Side-chain swaps in a minibinder against HndA

The target is the NADP-reducing hydrogenase subunit HndA from Planctomycetota.

Target sequence: MKDKAIELAPVDKIVAGYSHDYDSNLIAILQESQDEYGYLPKSVLKEISRLTDVPLTRIFGVVTFYSQFTLIPRGKHSIKICNGTACHVRGVDEVKDRVKEYLNVTEGQTTADYQFTLETVACIGTCFLAPVMMVDDRYFGKLTTDTVADIVKEYSN

Starting minibinder: SPYSEAEMTAMLELMYKMVLEYRDPEMSDEEAARVAEEQVKLYFEHGNAEEVLKKLKRAHPVIFQ

Co-folded model of the target and the binder:
């Protein structure tokens, strides 16, 4: 993967919105930064540390401890698996397990090849399609452990 | 029940590398090792070590490319 310079002006603006007490606001700063960049690059974390005087190792400890934070970019495609009651009754748990195993990730994570980010979402009112997932804006219903690989393959390079 | 000795060793080695990469300039190697050990202990005590290990393994090639 080829490095690109990451613009720091956005994180500078985020931190500037806080006047002091950066330890109490660290999670908020990190969340806003992740919302802005899609992930938490090392250079962004170093800039936060520089601006706040919070040690970078402490920032790293917070980022690794809390599951909502990620150190790698989001994937080219999002996979959103329905986690509602109708899908549960129709066996979505087995489908979820197959997707996690096939992609080698858990919820909220991005695959090593940067093709997919896996998420779960509340039921989206398509109970007649259960088990259902979305890839980007497309719905794929009546999922089985066998069809998941074909769908993922369709989106892979 | 929670974690094998191999998983603990792999976690500690990977965490140490990450702490060295993210350490403040004045932190000695000995301090980095202590920080890594404390952090790994925290993950095992809270029961999220497997999730953290996966996160770190995914991040390793990005950080050390």
């Amino acid at each position: 993967m080829k490095d690109k310079a990451i613009e720091l002006a956005p994180v500078d603006k985020i931190v500037a919105g806080y006047s002091h007490d950066y330890d109490s606001n660290l999670i908020a700063i990190l969340q806003e930064s992740q919302d802005e960049y899609g992930y938490l690059p090392k250079s962004v974390l170093k800039e936060i540390s520089r601006l706040t005087d919070v040690p970078l190792t402490r920032i790293f400890g917070v980022v690794t401890f809390y599951s909502q934070f990620t150190l790698i970019p989001r994937g080219k495609h999002s996979i959103k698996i329905c986690n509602g009651t109708a899908c549960h009754v129709r066996g979505v748990d087995e489908v979820k397990d197959r997707v996690k195993e096939y992609l080698n990730v858990t919820e909220g994570q991005t695959t090593a090849d940067y093709q997919f980010t896996l998420e779960t979402v509340a039921c989206i009112g398509t109970c007649f399609l259960a088990p259902v997932m979305m890839v980007d804006d497309r719905y794929f219903g009546k999922l089985t452990t066998d069809t998941v690989a074909d769908i993922v393959k369709e989106y892979s390079n | 029940s929670p974690y094998s000795e191999a998983e603990m060793t792999a976690m500690l080695e990977l965490m140490y590398k990450m702490v060295l990469e993210y350490r403040d300039p004045e932190m000695s190697d000995e301090e980095a090792a202590r920080v890594a050990e404390e952090q790994v202990k925290l993950y095992f005590e809270h029961g999220n070590a497997e999730e953290v290990l996966k996160k770190l393994k995914r991040a390793h090639p990005v950080i050390f490319q």

Nothing here has been measured in a laboratory: all structures and all effects on binding are a model's predictions.

Binder R23, in helix 1, only grazes target T57. What happens with the swap R23->L?

Prediction: The swap is computed to be strongly unfavorable, and the binder can no longer be placed reliably on the target. So faint a contact does not explain why leucine fares this poorly in the starting design, which remains the current lead.

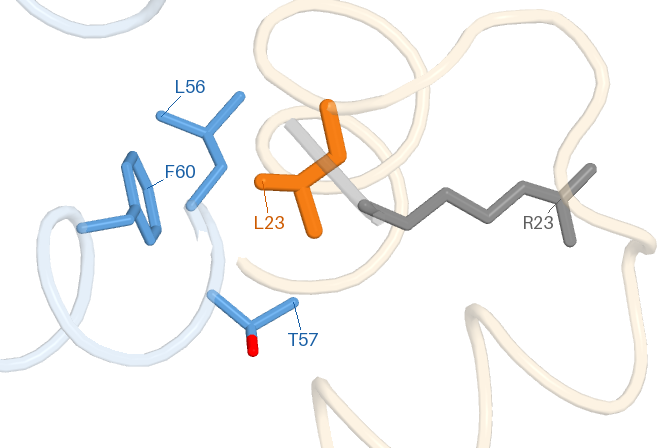
R23->L near target L56, T57 and F60, with the old side chain in gray, the new one in orange and target residues in blue. Throughout, dashed lines are the polar contacts of just the one model drawn; the discussion ignores those that don't recur across predictions.

In helix 2, binder H46 rests against target F65. How does H46->N compare?

Prediction: This variant is computed to be unfavorable and is set aside. Asparagine still meets target F65, but its small amide probably makes a poorer partner for an aromatic ring than histidine does.

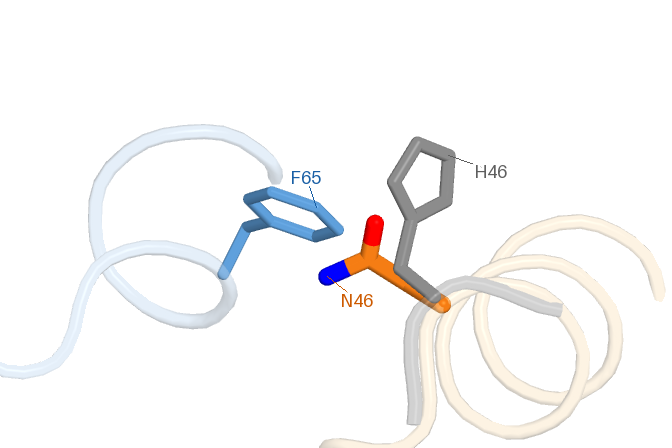
H46->N beside target F65.

Binder V19, in helix 1, makes only glancing contact with target T57. What does one more carbon do in V19->L?

Prediction: The effect is computed to be strongly unfavorable, with no dependable bound arrangement, so valine stays. The contacts offer no clear cause.

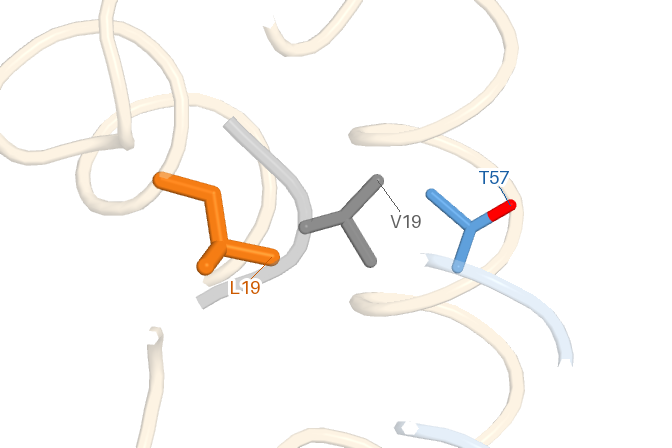
V19->L near target T57, with the variant overlaid on the earlier design's pose.

In helix 3, binder K57 has no lasting contact with the target, while A59 lies against target L71. What should we expect from K57->M/A59->W?

Prediction: The pair is computed to be favorable and becomes the current lead. W59 spreads across target T64, T70, L71 and I72 and hydrogen bonds to T70, whereas M57 finds no steady partner. Elsewhere, binder Y22 gains target L45 and L71, and binder V52 leaves target T64. The broad indole probably covers surface that alanine cannot reach, although this variant does not separate the two swaps.

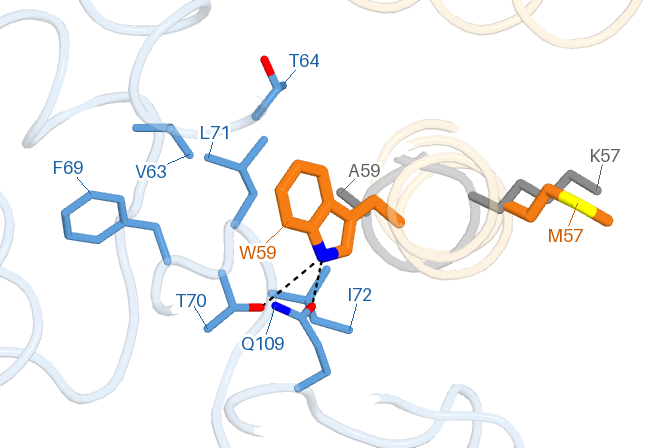
K57->M/A59->W, with target residues including T64, T70, L71 and I72.

Binder W59 now touches target T64, T70, L71 and I72. Asparagine can also donate a hydrogen bond, so where does W59->N leave us?

Prediction: It is computed to be strongly unfavorable, and no convincing complex forms in the model. A small polar group apparently cannot stand in for the large ring, and W59 is kept.

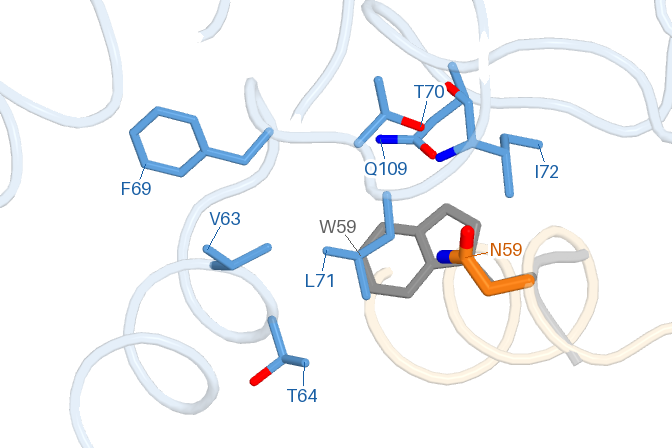
W59->N overlaid on the earlier design's pose, near target T64, T70, L71 and I72.

Binder E51 touches target S67. Binder K55 hydrogen bonds to the backbone of target V63, T64 and Y66 and leans on T64, which binder L56 just brushes. How does E51->Q/K55->R/L56->H fare?

Prediction: Together the swaps are computed to be strongly unfavorable, leaving the binder's placement uncertain and the current lead unchanged. Putting a polar histidine in place of leucine may disturb the packing of helix 3, but no single swap can be blamed.

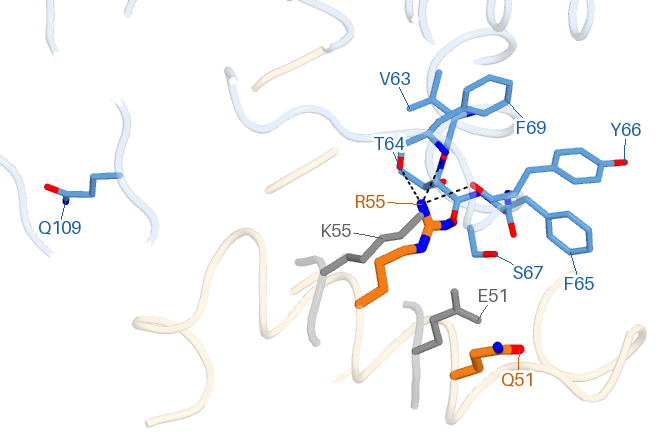
E51->Q/K55->R near target V63, T64, Y66 and S67.

Binder N48, in helix 3, hydrogen bonds to the backbone of target F65. What comes of making it nonpolar with N48->I?

Prediction: Computed to be favorable, this swap joins the current lead. I48 packs against target F65 in place of the hydrogen bond. Binder E51 loses target S67, and binder K55 loses its bond to target V63 and its packing on T64. Covering the phenylalanine with a hydrophobic side chain seems to outweigh those losses.

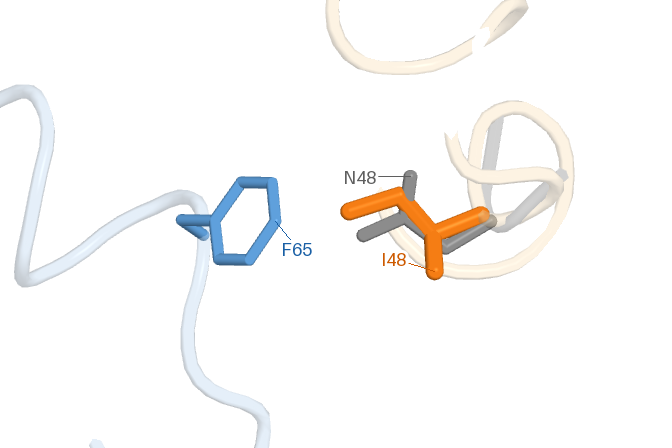
N48->I beside target F65, with the old binder overlaid on the new pose.

Binder D24, in a loop, sits against target P55 and L56 and hydrogen bonds to the backbone of L56 and T57 and to the T57 side chain. Binder V35, in helix 2, has no regular partner. What follows from D24->I/V35->R?

Prediction: The combination is computed to be strongly unfavorable and is dropped. I24 only skims target L56 and T57, while R35 bonds to the T57 backbone. That new bond probably cannot repay the loss of the aspartate's network, which isoleucine has no polar side-chain atoms to maintain.

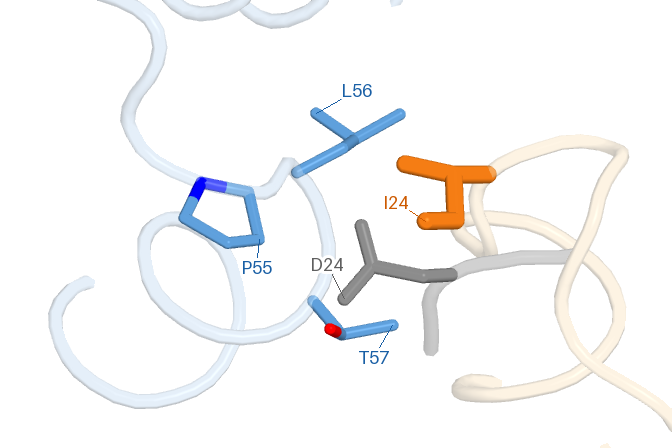
D24->I beside target P55, L56 and T57.

Binder D24 bonds to target L56 and T57, binder E31 has no steady contact, and binder Y43 hydrogen bonds to target T64 while resting on F65. What about D24->I/E31->K/Y43->F?

Prediction: This set is computed to be strongly unfavorable, with no trustworthy docking, so the current lead stands. D24->I is shared with the previous variant and is a natural suspect, though it is not tested alone.

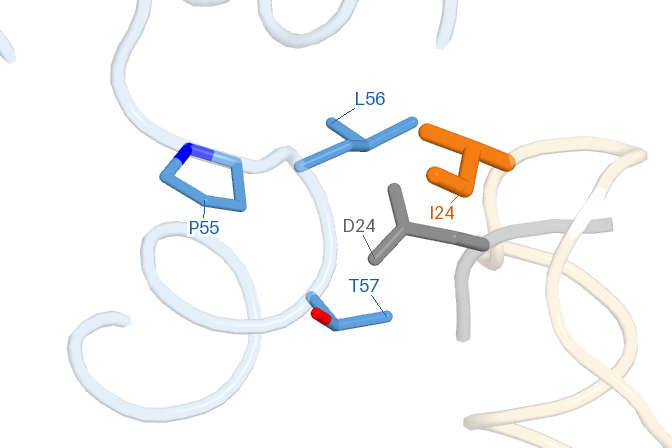
The D24->I swap of this variant, with target P55, L56 and T57.

Binder Q39, in helix 2, lightly touches target G61. Binder W59 covers target T64 and T70 through I72, and binder I63 meets target L71 and I72. How does Q39->P/W59->F/I63->V turn out?

Prediction: The result is computed to be strongly unfavorable, and none of it is kept. The model finds no settled complex. Proline may break helix 2, and both other swaps shrink side chains at the interface, so several causes are plausible.

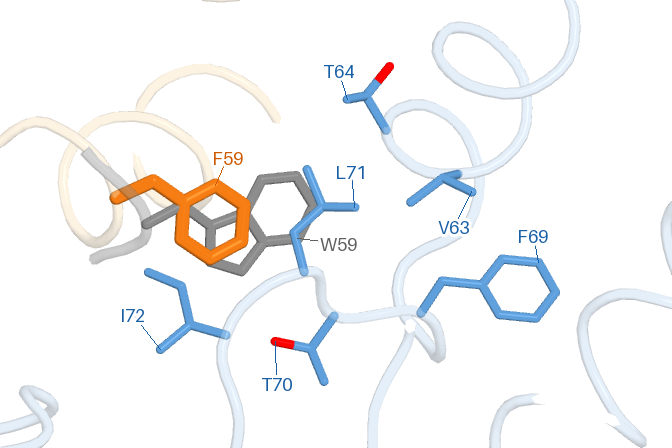
W59->F near target T64, T70, L71 and I72.

Binder R23 grazes target L56 and T57, binder R58 contacts target G108, and binder W59 spans the patch around target T70. What is the effect of R23->T/R58->I/W59->I?

Prediction: It is computed to be strongly unfavorable, with no reliable placement, and the current lead holds. The result fits a need for tryptophan at binder position 59, though losing the arginines may also matter.

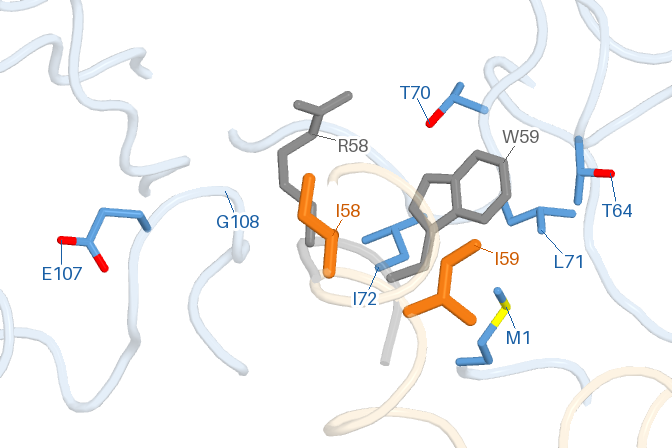
R58->I/W59->I near target T64, T70, L71, I72 and G108.

Take the same binder arginines, R23 near target T57 and R58 on target G108, along with binder D24 and its bonds to target L56 and T57. Where does R23->E/D24->L/R58->L land?

Prediction: These swaps are computed to be strongly unfavorable and are discarded. No clear binding mode emerges. Once more a hydrophobic residue displaces the loop aspartate, a possible cause alongside the charge reversal next door.

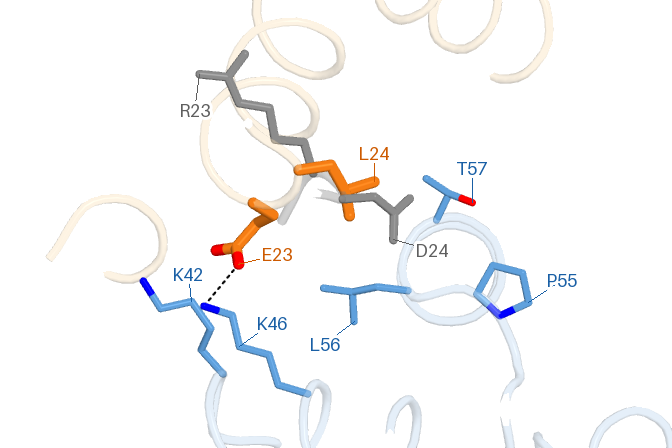
R23->E/D24->L with target K42, K46, P55, L56 and T57.

Binder E21, in helix 1, makes a salt bridge and a backbone hydrogen bond with target K42. What happens when E21->D keeps the charge on a shorter side chain?

Prediction: The shortening is computed to be unfavorable, so E21 stays. Both links to target K42 survive, but binder Y22 loses target L45, and binder D24 loses its packing on target L56 and its bond to the T57 backbone. Holding the salt bridge with less reach may pull these neighbors out of position.

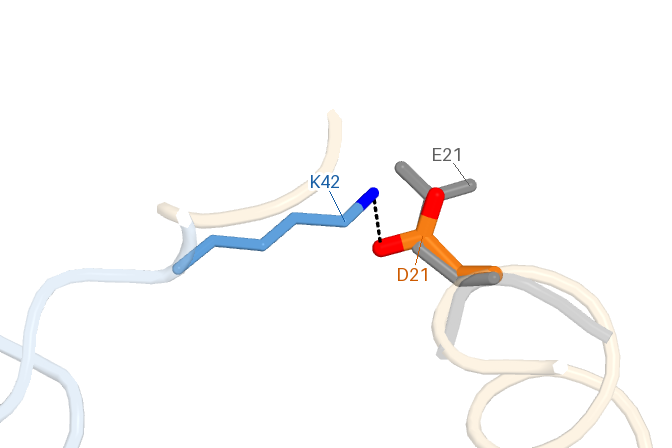
E21->D beside target K42, with the old binder overlaid on the new pose.

Binder Y22 nestles among target K42, L45, F60 and L71, and binder W59 both packs around target T70 and bonds to it. What do we get from Y22->L/W59->F?

Prediction: The pair is computed to be strongly unfavorable and is not carried forward. L22 touches target L56 and F60. F59 keeps the tryptophan's packing partners but lacks its hydrogen bond, and binder E21 and D24 also lose hydrogen bonds. The smaller side chains may loosen both regions, in unknown proportion.

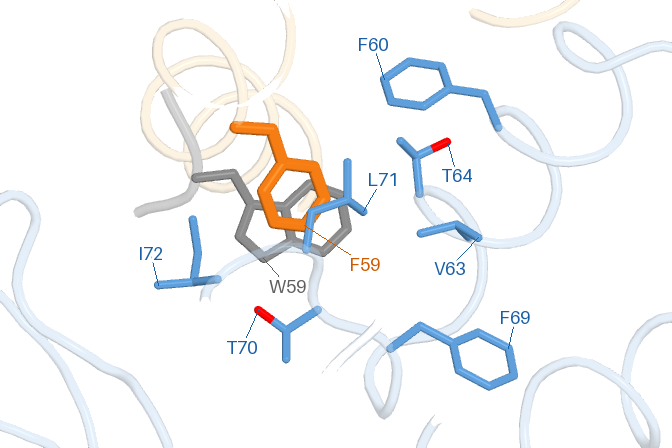
W59->F with target residues including F60, T64, T70, L71 and I72.

Binder E51 now hardly reaches target S67, while binder K55 bonds to the backbone of target T64 and Y66. How does the design respond to E51->F/K55->E?

Prediction: The change is computed to be strongly unfavorable, yielding no credible complex, and the current lead is retained. Lysine donates hydrogen bonds to backbone carbonyls and glutamate cannot, which is a likely reason, although F51 may contribute.

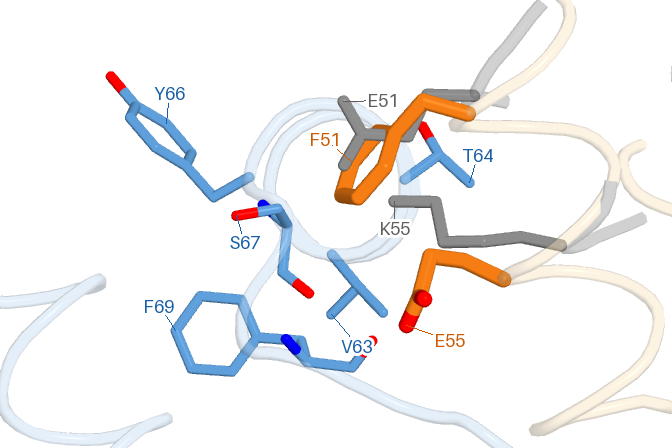
E51->F/K55->E overlaid on the earlier design's pose, near target T64, Y66 and S67.

Binder L14 has no persistent target contact, binder R23 brushes target L56 and T57, and binder Y43 bonds to target T64 and lies on F65. What is the verdict on L14->M/R23->L/Y43->F?

Prediction: This variant is computed to be favorable and becomes the current lead. L23 packs against target K42, L45 and F60, F43 packs against target T64 and F65, and M14 has no steady contact. Helix 1 engages differently: binder Y16 and V19 take over from M15 and M18 on target F60, and binder E21 loses its backbone bond to target K42. Recall that R23->L alone is strongly unfavorable in the starting design. Its value apparently depends on its companions or on the swaps adopted since.

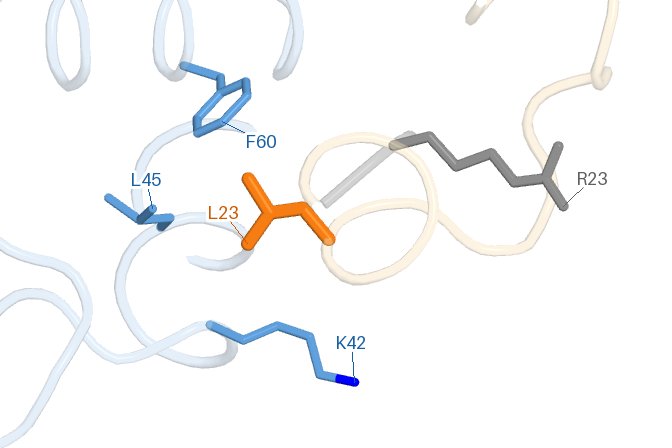
R23->L with target K42, L45 and F60, the old binder overlaid on the new pose.

Binder F43 now lies against target T64 and F65. What does F43->D do there?

Prediction: Aspartate is computed to be strongly unfavorable, with no well-defined bound position, so F43 remains. This site accommodates tyrosine or phenylalanine, suggesting that it needs a ring and tolerates a short, charged side chain poorly.

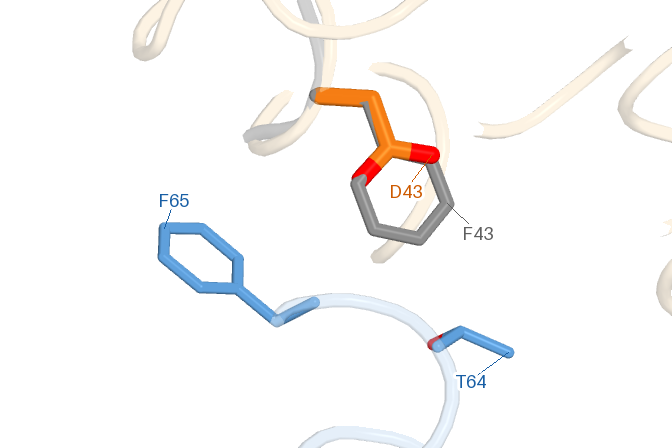
F43->D beside target T64 and F65, overlaid on the earlier design's pose.

Binder Y16 contacts target F60 and T64. In the current lead, binder K55 bonds to the backbone of target V63, T64 and Y66 and rests on T64. How does Y16->F/K55->R compare?

Prediction: The pair is computed to be about neutral, and the current lead stays. F16 keeps the same partners, so the hydroxyl looks dispensable. R55 retains the backbone bonds, adds another to target F69 and reaches target S67 and Q109, without evident gain. Its acceptance here suggests that the earlier K55->R variant suffers from its other swaps or its different background.

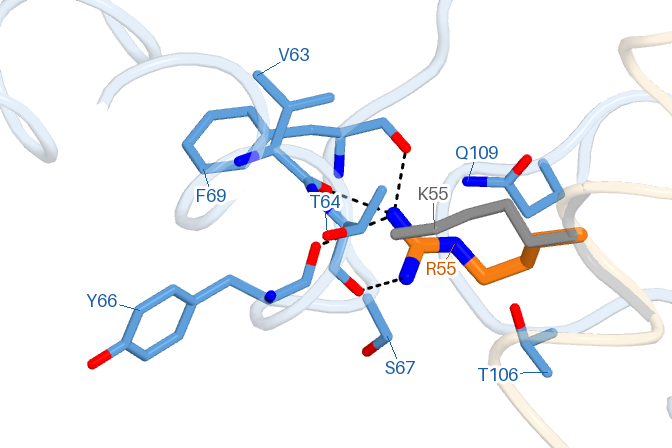
K55->R near target V63, T64, Y66, S67, F69 and Q109, the old binder overlaid on the new pose.

Binder L23 sits among target K42, L45 and F60, binder V35 now touches target T57, and binder V62 meets target I72. What results from L23->W/V35->T/V62->A?

Prediction: The trio is computed to be strongly unfavorable and is left behind. W23 additionally reaches target L56 and L71, but the binder shifts, T35 has no steady contact and A62 only grazes target L71 and I72. Binder L20, Y22 and D24 lose contacts too. The bulky tryptophan may displace the binder while the other swaps weaken its supports.

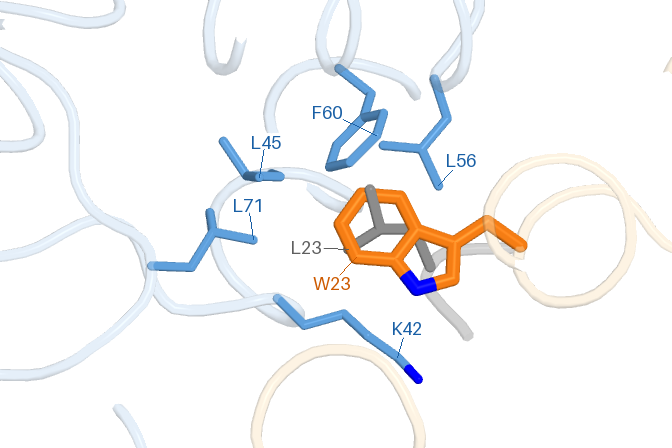
L23->W among target K42, L45, L56, F60 and L71.

The best design overall carries L14->M/R23->L/Y43->F/N48->I/K57->M/A59->W. It is computed to be far more favorable than the start, and its interface is predicted with confidence.

Final sequence: SPYSEAEMTAMLEMMYKMVLEYLDPEMSDEEAARVAEEQVKLFFEHGIAEEVLKKLMRWHPVIFQ

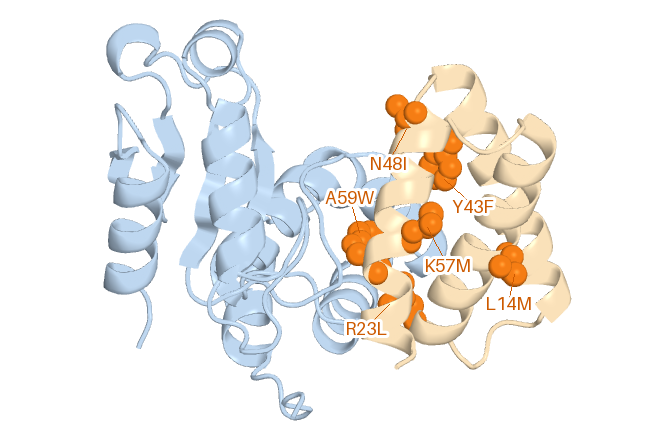
The whole final complex, with the target in pale blue, the binder in pale orange and side chains that differ from the start as orange spheres.

What, then, does this target want from a binder? The predictions favor nonpolar cover over three patches. Target F60 and its neighbors take binder Y16, V19, L20 and L23, with the leucine at 23 depending on context. Target F65 takes rings at binder positions 43 and 46 and isoleucine at 48. Target T64 and T70 through I72 take binder W59, which combines a broad ring with a hydrogen bond, flanked by binder V62 and I63.

Around those patches, the predictions favor a long, positive hydrogen bond donor at binder position 55, facing the target backbone from V63 to Y66. They also favor keeping binder D24 and E21, though that evidence predates the change in helix 1 contacts, and D24 is only ever swapped in company. They argue against small polar residues at binder positions 43, 46 and 59 and against leucine at 19. Less certainly, because the swaps come in groups, they disfavor a negative charge at 55, a hydrophobic residue at 24, tryptophan at 23 and proline within helix 2.